Our target is a formylmethanofuran dehydrogenase subunit E family protein from a Nanoarchaeota archaeon.

Here is its sequence: MENAIEKIQEFHGHTGIWAALGYRTGLFAKSLLLPEKMKDLQANIKIPYKTPHSCFLDGIQISSCCTLGKCNIRFENSDRIEAFFENNKTDKKIKIELNDKILDEIKFKEEHKLCTHKSEIENTKWILSKTDEELFTIISS

And here is our starting nanobody, numbered straight along the chain: EVQLVESGGGVVQPGGSLRLSCVASRIILSRSMNAWYRQTPGNQRDWLATIARYGTLYYADSVKGRFTVSRDNAKNTVYLQMNSLRPEDTALYYCRDLDNDYWGQGTLVTVSS

The predicted pose of the binder on its target:
């Protein structure tokens, strides 16, 4: 947990819910696709390309090592949040979506309680403490 | 133009019940987070209840167990069912669409013997 927070802060400059969600998504994708080398993993992300939602992309880069520099992450602006991953060696593909209930909870936090500089760490820990079932819905191919 | 119109307010005795309605035009409430607030003279609006886009329900501690928020998608309407009403529930009640930051004009609830 603390190591994940440090990695997010180092790359992203701060931390928050969306960077933490991206971090968890990349970990989950690796756990399902089991890439032998990080270069075998490809990410294709649909997301609103505006902060705070776009911070999701940084979290994925940190945890999955799918990065712009390695040319194994792509994204497009969308009203939906959909994360597609592929293991190029095994040809296995998955689609990861965020669970409806966690999206409601995040939106509620954003609308009813102002995030302070003090709440960034707490919100990151809150996301990192969730189970995969609480965060994600999987669509296998 | 977007409009939110509250109705169902009125005078009720302590212990009674009322059901408030908030009907929307020009927006789809089921695609938004919707909330109920109330206000007494000289005070800020107090948050009471929220129904989120995907149906998750949230309540302020002061009304939990007595008030229920719900949404009817076919009627584009959010409801507040208020039970076990007390004199301190007397207030002007507002609905709000949080995604687009629209407010209704309010409906008055008076709880008195």
């Amino acid at each position: 947990m603390e190591n994940a927070i440090e990695k997010i802060q180092e790359f992203h400059g701060h931390t928050g819910i969306w960077a933490a969600l991206g971090y968890r998504t990349g970990l989950f994708a690796k756990s399902l696709l089991l890439p032998e080398k990080m270069k075998d993993l490809q990410a294709n992300i649909k997301i609103p390309y505006k902060t705070p939602h776009s911070c999701f992309l940084d979290g994925i880069q940190i945890s999955s090592c799918c990065t712009l520099g390695k040319c194994n992450i792509r994204f497009e602006n969308s009203d939906r949040i959909e994360a597609f991953f592929e293991n190029n060696k095994t040809d296995k593909k998955i689609k990861i979506e965020l669970n409806d209930k966690i999206l409601d909870e995040i939106k509620f936090k954003e609308e009813h309680k102002l995030c302070t500089h003090k709440s960034e760490i707490e919100n990151t820990k809150w996301i990192l403490s969730k189970t995969d079932e609480e965060l994600f819905t999987i669509i296998s191919s | 133009e977007v409009q939110l119109v509250e109705s169902g307010g009125g005078v009720v005795q302590p212990g009674g019940s009322l059901r408030l309605s908030c009907v929307a035009s020009r927006i789809i409430l089921s695609r938004s987070m919707n909330a109920w607030y109330r206000q007494t003279p000289g005070n800020q609006r107090d948050w009471l209840a929220t129904i989120a886009r995907y149906g998750t329900l949230y309540y302020a501690d002061s009304v939990k167990g007595r008030f229920t928020v719900s949404r009817d998608n076919a009627k584009n309407t959010v409801y507040l069912q208020m039970n076990s009403l007390r004199p301190e529930d007397t207030a002007l009640y507002y609905c709000r669409d949080l995604d687009n930051d629209y407010w209704g004009q309010g409906t008055l609830v008076t709880v008195s013997s």

Every structure and outcome that follows is a computed prediction, untested by experiment.

We begin with T50S, A52S and Y58G, all in the binder's CDR2. Thr50 lies against the target's Phe108 and hydrogen-bonds to its His112, Ala52 rests on its Asp104, and Tyr58 touches Phe108 while hydrogen-bonding to the target backbone at Glu105. Compared with the starting design, the predicted outcome is a loss. The variant has no reliable placement, perhaps because Gly58 leaves no ring to meet Phe108, so we keep the original.

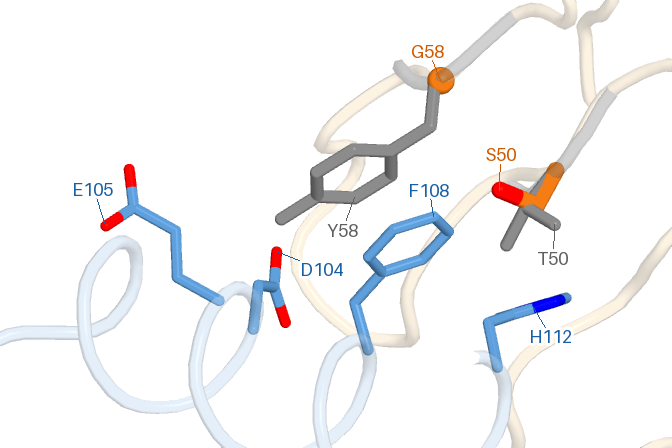
Y58G and T50S, overlaid on the earlier pose near target Asp104, Glu105, Phe108 and His112, with old side chains gray, new ones orange and target residues blue. Only one of the repeated predictions is pictured each time, with dashes for its possible hydrogen bonds; a bond that most other predictions lack is treated as absent in the text.

Next come R53K, Y54F and L98Y. The binder's Arg53 only grazes target Asp104. Its Tyr54 sits on the target's Asp100, Leu103 and Asp104, with a backbone hydrogen bond to the last, and its Leu98, in CDR3, brushes target Glu111 and His112. Predicted affinity after these swaps: greatly improved. Lys53 adds a backbone hydrogen bond to Asp104, Phe54 keeps the tyrosine's contacts, and Tyr98 settles against Glu111. A firmer hold on the aspartate and a broader side chain at 98 may both help, but we can't divide the credit. All three swaps go forward.

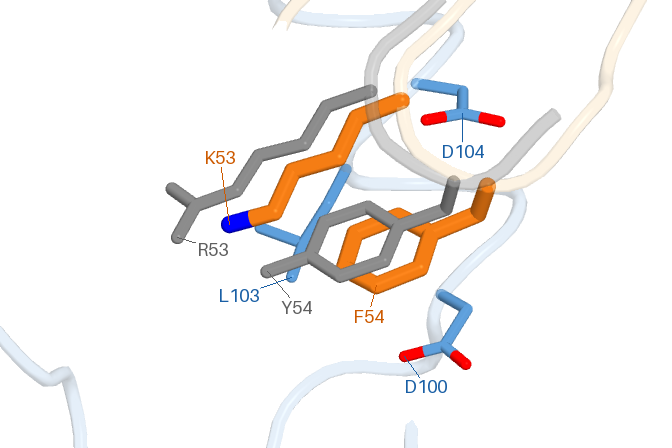
Y54F and R53K beside target Asp100, Leu103 and Asp104.

Now take K53Y and F54Y. Both binder residues hydrogen-bond to target Asp104 through the backbone, and Phe54 also covers target Asp100 and Leu103. We flag this pair as probably far looser than the best design so far. No dependable pose emerges. Since the starting design docks with Tyr54, the bulky ring at 53 is the likelier culprit.

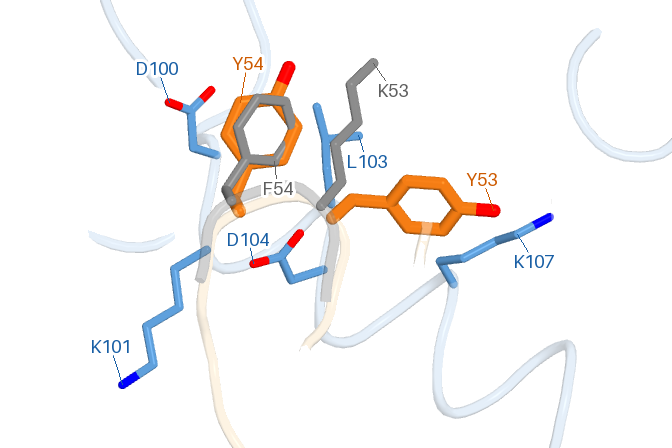
F54Y and K53Y, overlaid on the earlier pose, with target Asp100, Lys101, Leu103, Asp104 and Lys107.

The next step pairs Y58L with Y98R. The binder's Tyr58 leans on target Glu105 and Phe108 and bonds to the Glu105 backbone, while its Tyr98 lies on target Glu111. By the model's reckoning, this is a much weaker binder than the best design so far, and its position is uncertain. Arginine near a glutamate sounds attractive, but any attraction apparently fails to make up for losing two rings.

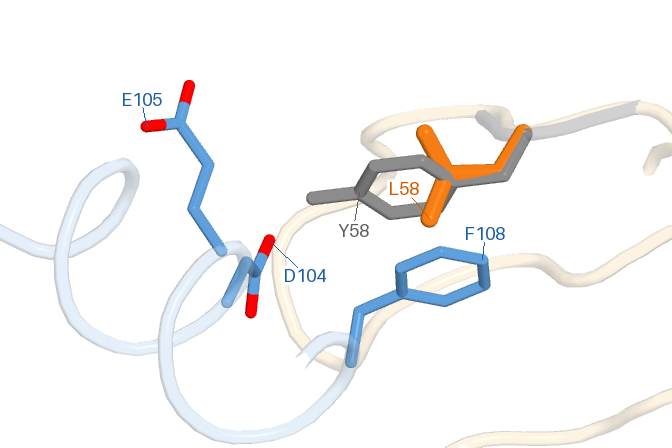
Y58L, overlaid on the earlier pose, with target Asp104, Glu105 and Phe108.

Consider G55P with Y98F. The binder's Gly55 makes a backbone hydrogen bond to target Asp104, and Tyr98 contacts target Glu111. Against the best design so far, the computed outcome is a large loss. There is no trustworthy pose, but proline lacks a backbone NH to donate and restricts the loop's shape, which could explain it. We can't separate out the missing hydroxyl at 98.

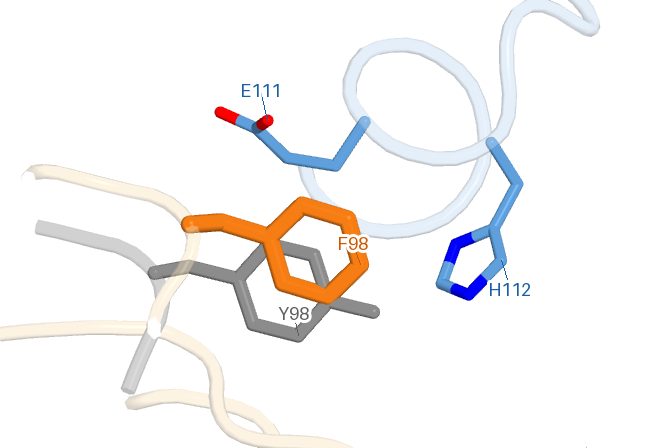
Y98F beside target Glu111 and His112.

Then we have Y58F and N100Y. Tyr58 has its ring on target Glu105 and Phe108, plus its bond to the Glu105 backbone, while the binder's Asn100 makes no lasting contact. Expected affinity after the pair: improved. Phe58 gives up the hydrogen bond but stays against both residues, so the hydroxyl may not have repaid the cost of leaving water. The binder's Tyr100 has no steady partner either, and contacts can't explain any part it plays. We carry both swaps forward.

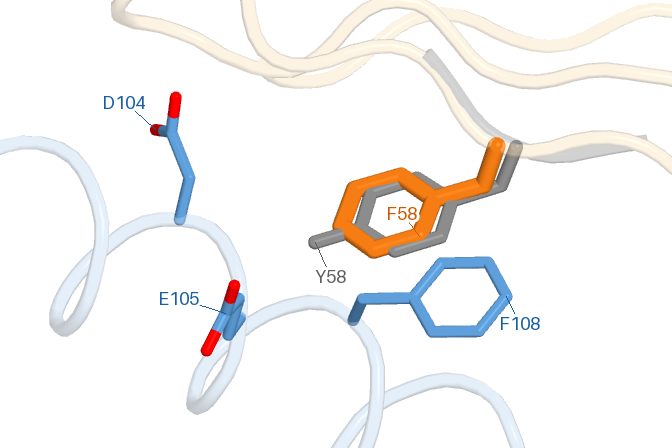
Y58F beside target Asp104, Glu105 and Phe108.

From there we try F54V, G55F and F58S. The binder's Phe54 covers target Asp100, Leu103 and Asp104, its Gly55 bonds to Asp104, and its Phe58 rests on target Glu105 and Phe108. This trio gets flagged as probably much looser than the best design so far. The model can't place it with confidence, plausibly because both contact rings are gone and a tight turn must accommodate a large side chain.

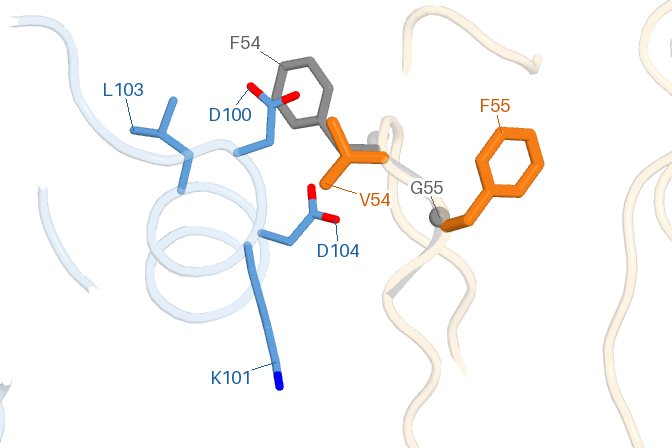
F54V and G55F, overlaid on the earlier pose, with target Asp100, Lys101, Leu103 and Asp104.

What about F54S with G55D? Both binder positions make backbone bonds to target Asp104, and the Phe54 ring reaches target Asp100 and Leu103. The model rates this a weaker binder than the best design so far. Ser54 keeps the backbone bond and adds another hydrogen bond to Asp104, but the ring's packing disappears, and Asp55 hardly reaches that aspartate. The binder's Lys53 and Thr56 lose their backbone bonds too, and its Met33 leaves target Glu111. Lost packing and repulsion between the aspartates probably loosen the loop.

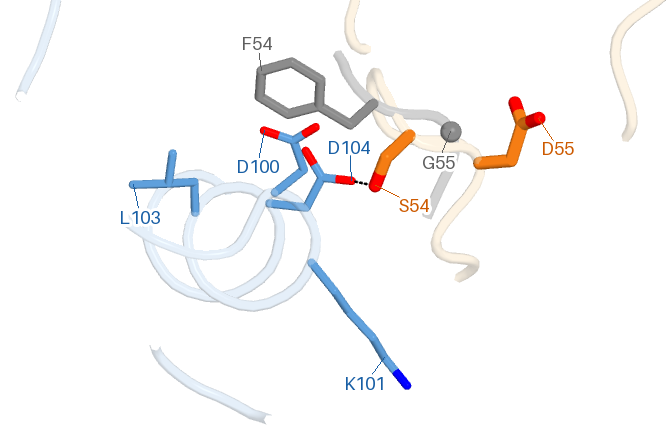
F54S and G55D beside target Asp100, Lys101, Leu103 and Asp104.

We turn to A52R and T56N. The binder's Ala52 and Thr56 both touch target Asp104, and the threonine hydrogen-bonds to it through backbone and side chain. Relative to the best design so far, the modelled result is a heavy loss, with no settled pose. Arginine could pair with an aspartate, but it may be too big for alanine's space, and asparagine may not reproduce threonine's bonding geometry.

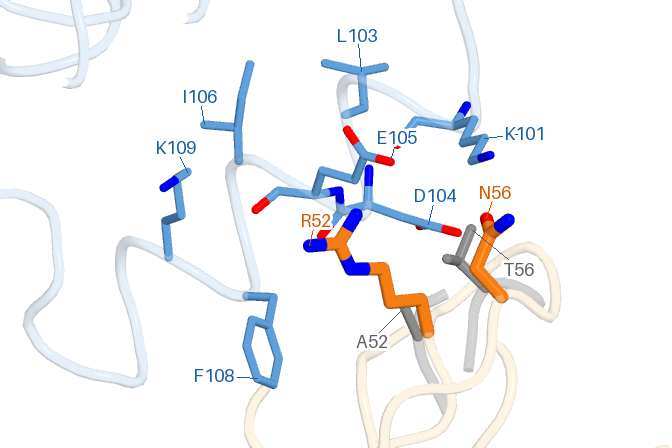
A52R and T56N, overlaid on the earlier pose, with target Lys101, Leu103, Asp104, Glu105, Ile106, Phe108 and Lys109.

The next step is F54M with F58W, replacing the binder's ring on target Asp100, Leu103 and Asp104 and its ring on target Glu105 and Phe108. Computed affinity afterward: sharply reduced. Trp58 keeps the same partners, while Met54 keeps all but Leu103. The binder's Gly55 and Thr56 lose their backbone bonds to Asp104, and its Met33 trades target Glu111 for Asp104. Both replacements are hydrophobic, so their shapes may be what nudges the loop out of position.

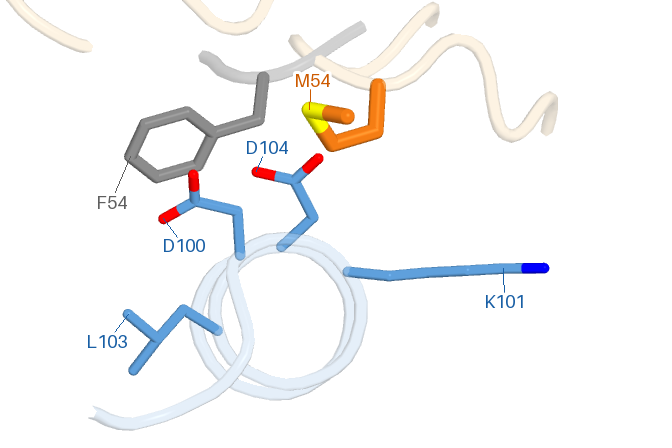
F54M beside target Asp100, Lys101, Leu103 and Asp104.

Now for F54Y, F58Y and Y98E. In the binder, Phe54 lies over target Asp100, Leu103 and Asp104, Phe58 over target Glu105 and Phe108, and Tyr98 on target Glu111. We mark this one as probably looser than the best design so far. Tyr54 preserves its contacts, but Tyr58 touches only Phe108, and Glu98 presses a negative charge close to Glu111. That repulsion is a reasonable suspect, though the added hydroxyls may contribute.

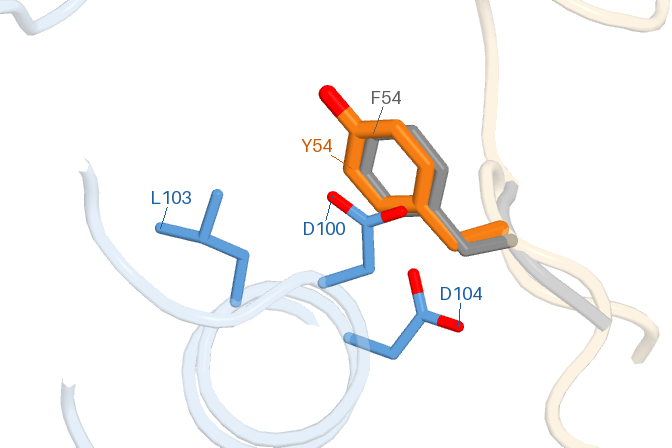
F54Y beside target Asp100, Leu103 and Asp104.

Suppose F54Y comes with F58L instead. Again we change the binder's ring beside target Leu103 and its ring beside target Phe108. As the model sees it, this variant binds far more weakly than the best design so far. We get no reliable contacts, but Tyr54 docks in other variants, so suspicion falls on leucine as a poor substitute for a flat ring at 58.

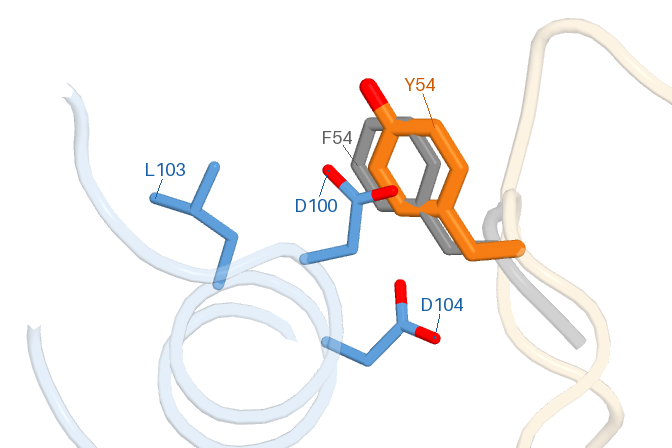
F54Y, overlaid on the earlier pose, with target Asp100, Leu103 and Asp104.

Here are T50K and G55A. At this stage the binder's Thr50 touches target Phe108, and its Gly55 bonds to target Asp104. With the best design so far as our reference, the predicted outcome is a large loss. The pose is unresolved. A long, charged lysine may fit badly against Phe108, and the turn may need backbone angles that come most easily to glycine.

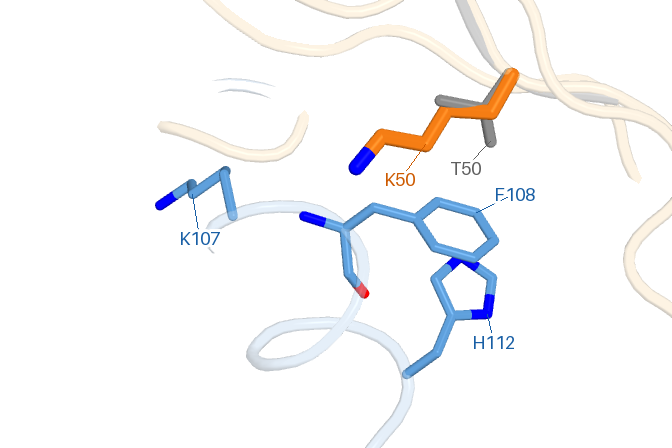
T50K, overlaid on the earlier pose, with target Lys107, Phe108 and His112.

Another step combines T56N, F58M and Y98R. The binder's Thr56 hydrogen-bonds to target Asp104, Phe58 meets target Glu105 and Phe108, and Tyr98 meets target Glu111. Modelled affinity after all three: much reduced. No convincing complex forms, perhaps because three separate points of contact are disturbed at once.

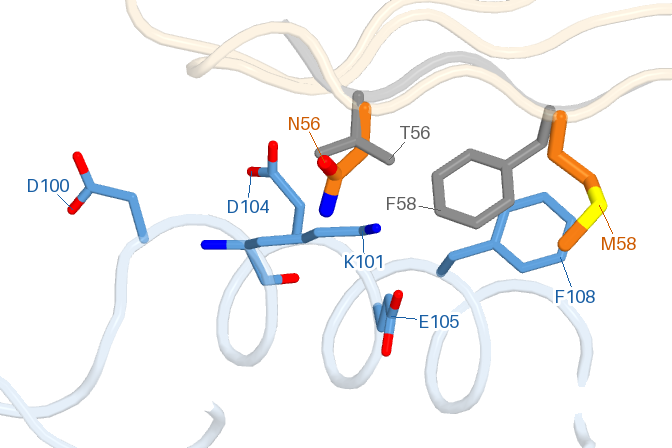
F58M and T56N, overlaid on the earlier pose, with target Asp100, Lys101, Asp104, Glu105 and Phe108.

We move to F54L and F58Y, where the binder's phenylalanines cover target Asp100, Leu103 and Asp104 on one side and Glu105 and Phe108 on the other. Our flag reads: probably far looser than the best design so far. The model finds no clear placement. Tyr58 docks elsewhere, which suggests that leucine can't stand in for the ring at 54, at least in this pairing.

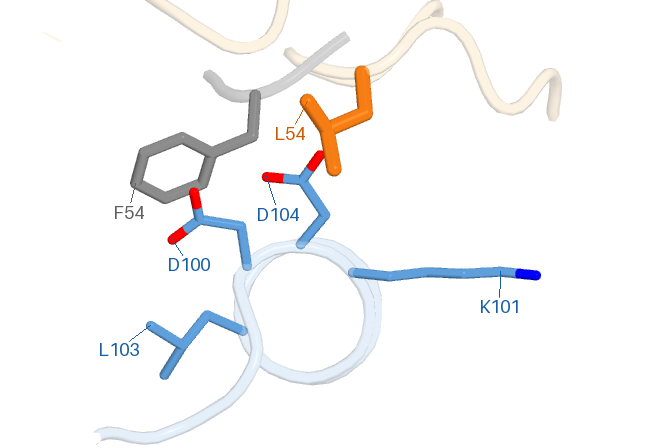
F54L beside target Asp100, Lys101, Leu103 and Asp104.

Next are K53R, G55F and Y98T. The binder's Lys53 and Gly55 make backbone bonds to target Asp104, and its Tyr98 rests on target Glu111. By the model's estimate, this is a weaker binder than the best design so far. Arg53 and Phe55 merely skim Asp104, while Thr98 still contacts Glu111. Salt bridges appear from binder Arg96 to target Glu111 and from binder Asp99 to target Lys107, yet they don't seem to compensate for the weakened hold on Asp104.

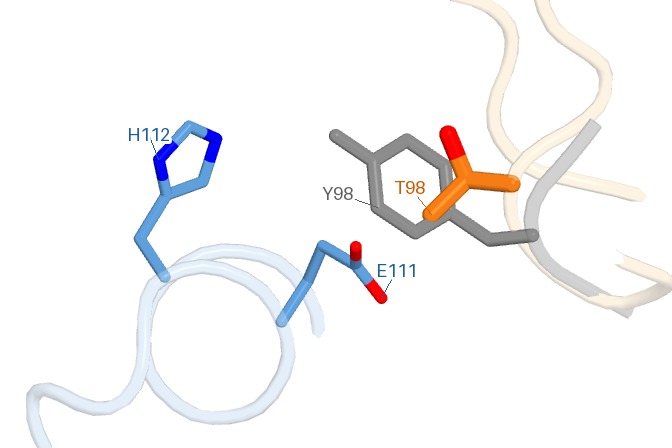
Y98T beside target Glu111 and His112.

Take F54N, T56H and F58Y. The binder's Phe54 and Thr56 both touch and hydrogen-bond to target Asp104, and its Phe58 lies on target Glu105 and Phe108. Set against the best design so far, the expected outcome is a steep loss. Without a credible pose, we can only infer that asparagine forfeits the ring's packing and histidine fits poorly where threonine's hydroxyl sat.

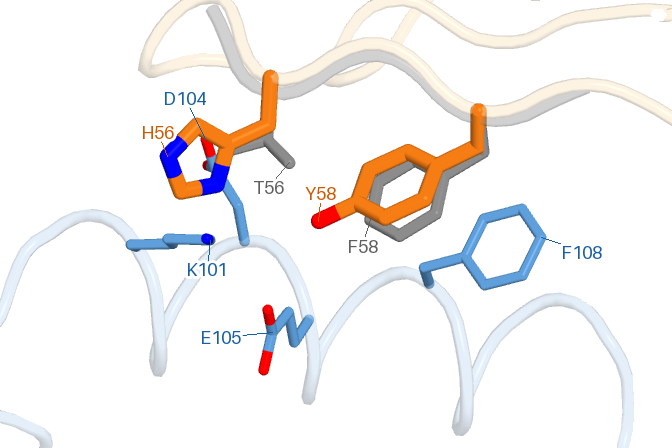
F58Y and T56H, overlaid on the earlier pose, with target Lys101, Asp104, Glu105 and Phe108.

Now consider F54L with F58L, putting leucine where the binder's rings meet target Leu103 and Phe108 and their neighbors. Predicted affinity after these swaps: greatly reduced. The variant can't be positioned reliably. Leucine is greasy but smaller and not flat, so hydrophobicity alone appears insufficient.

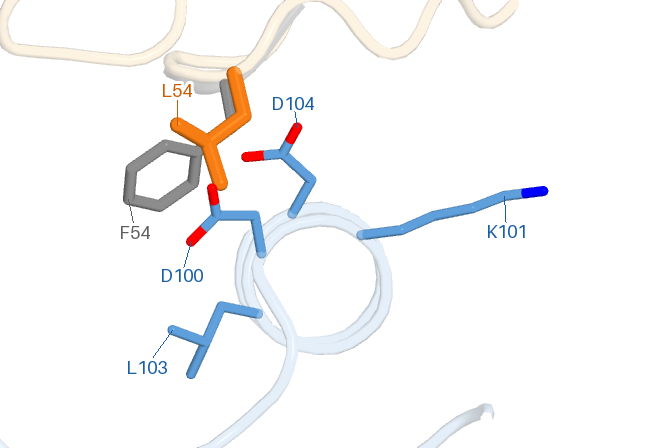
F54L, overlaid on the earlier pose, with target Asp100, Lys101, Leu103 and Asp104.

The best design overall, then, carries R53K, Y54F, Y58F, L98Y and N100Y. It is predicted to bind far better than the start, with moderate confidence in the modelled interface.

Here is its sequence: EVQLVESGGGVVQPGGSLRLSCVASRIILSRSMNAWYRQTPGNQRDWLATIAKFGTLFYADSVKGRFTVSRDNAKNTVYLQMNSLRPEDTALYYCRDYDYDYWGQGTLVTVSS

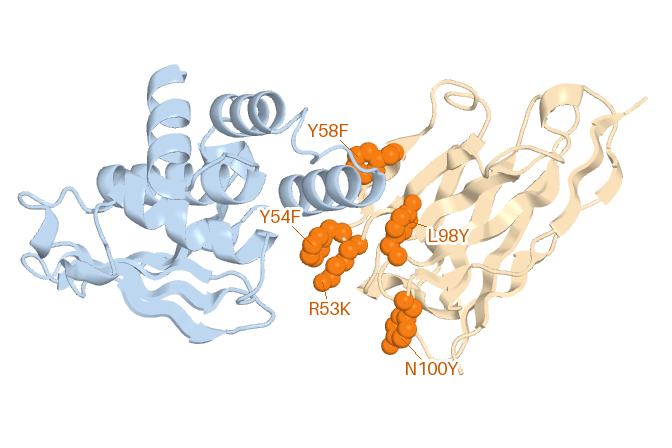
The whole final complex, target pale blue and binder pale orange, with side chains that differ from the start as orange spheres.

So what does this target want? The predictions favor a binder whose CDR2 cups Asp104 on the target's helix, with backbone hydrogen bonds from binder positions 53 through 56. That works best with a small alanine at 52, lysine at 53, glycine at 55, and threonine at 56 adding a side-chain bond.

On either side they favor phenylalanine, at binder position 54 against target Asp100 and Leu103, and at 58 against target Glu105 and Phe108. The binder's Met33, Trp47 and Thr50 also surround Phe108, though the first two are never varied. Tyrosine is the favored residue at 98, against target Glu111, while the binder's Tyr100 has no clear role.

Because every step changes several residues, these preferences come from combinations. With that caution, the predictions argue against trading the rings at 54 and 58 for aliphatic or small polar side chains, crowding the loop around target Asp104, replacing Gly55, or putting a charge at 50, 52 or 98. Acidic as this helix is, they favor well-fitted rings and an intact set of backbone hydrogen bonds over added positive charge.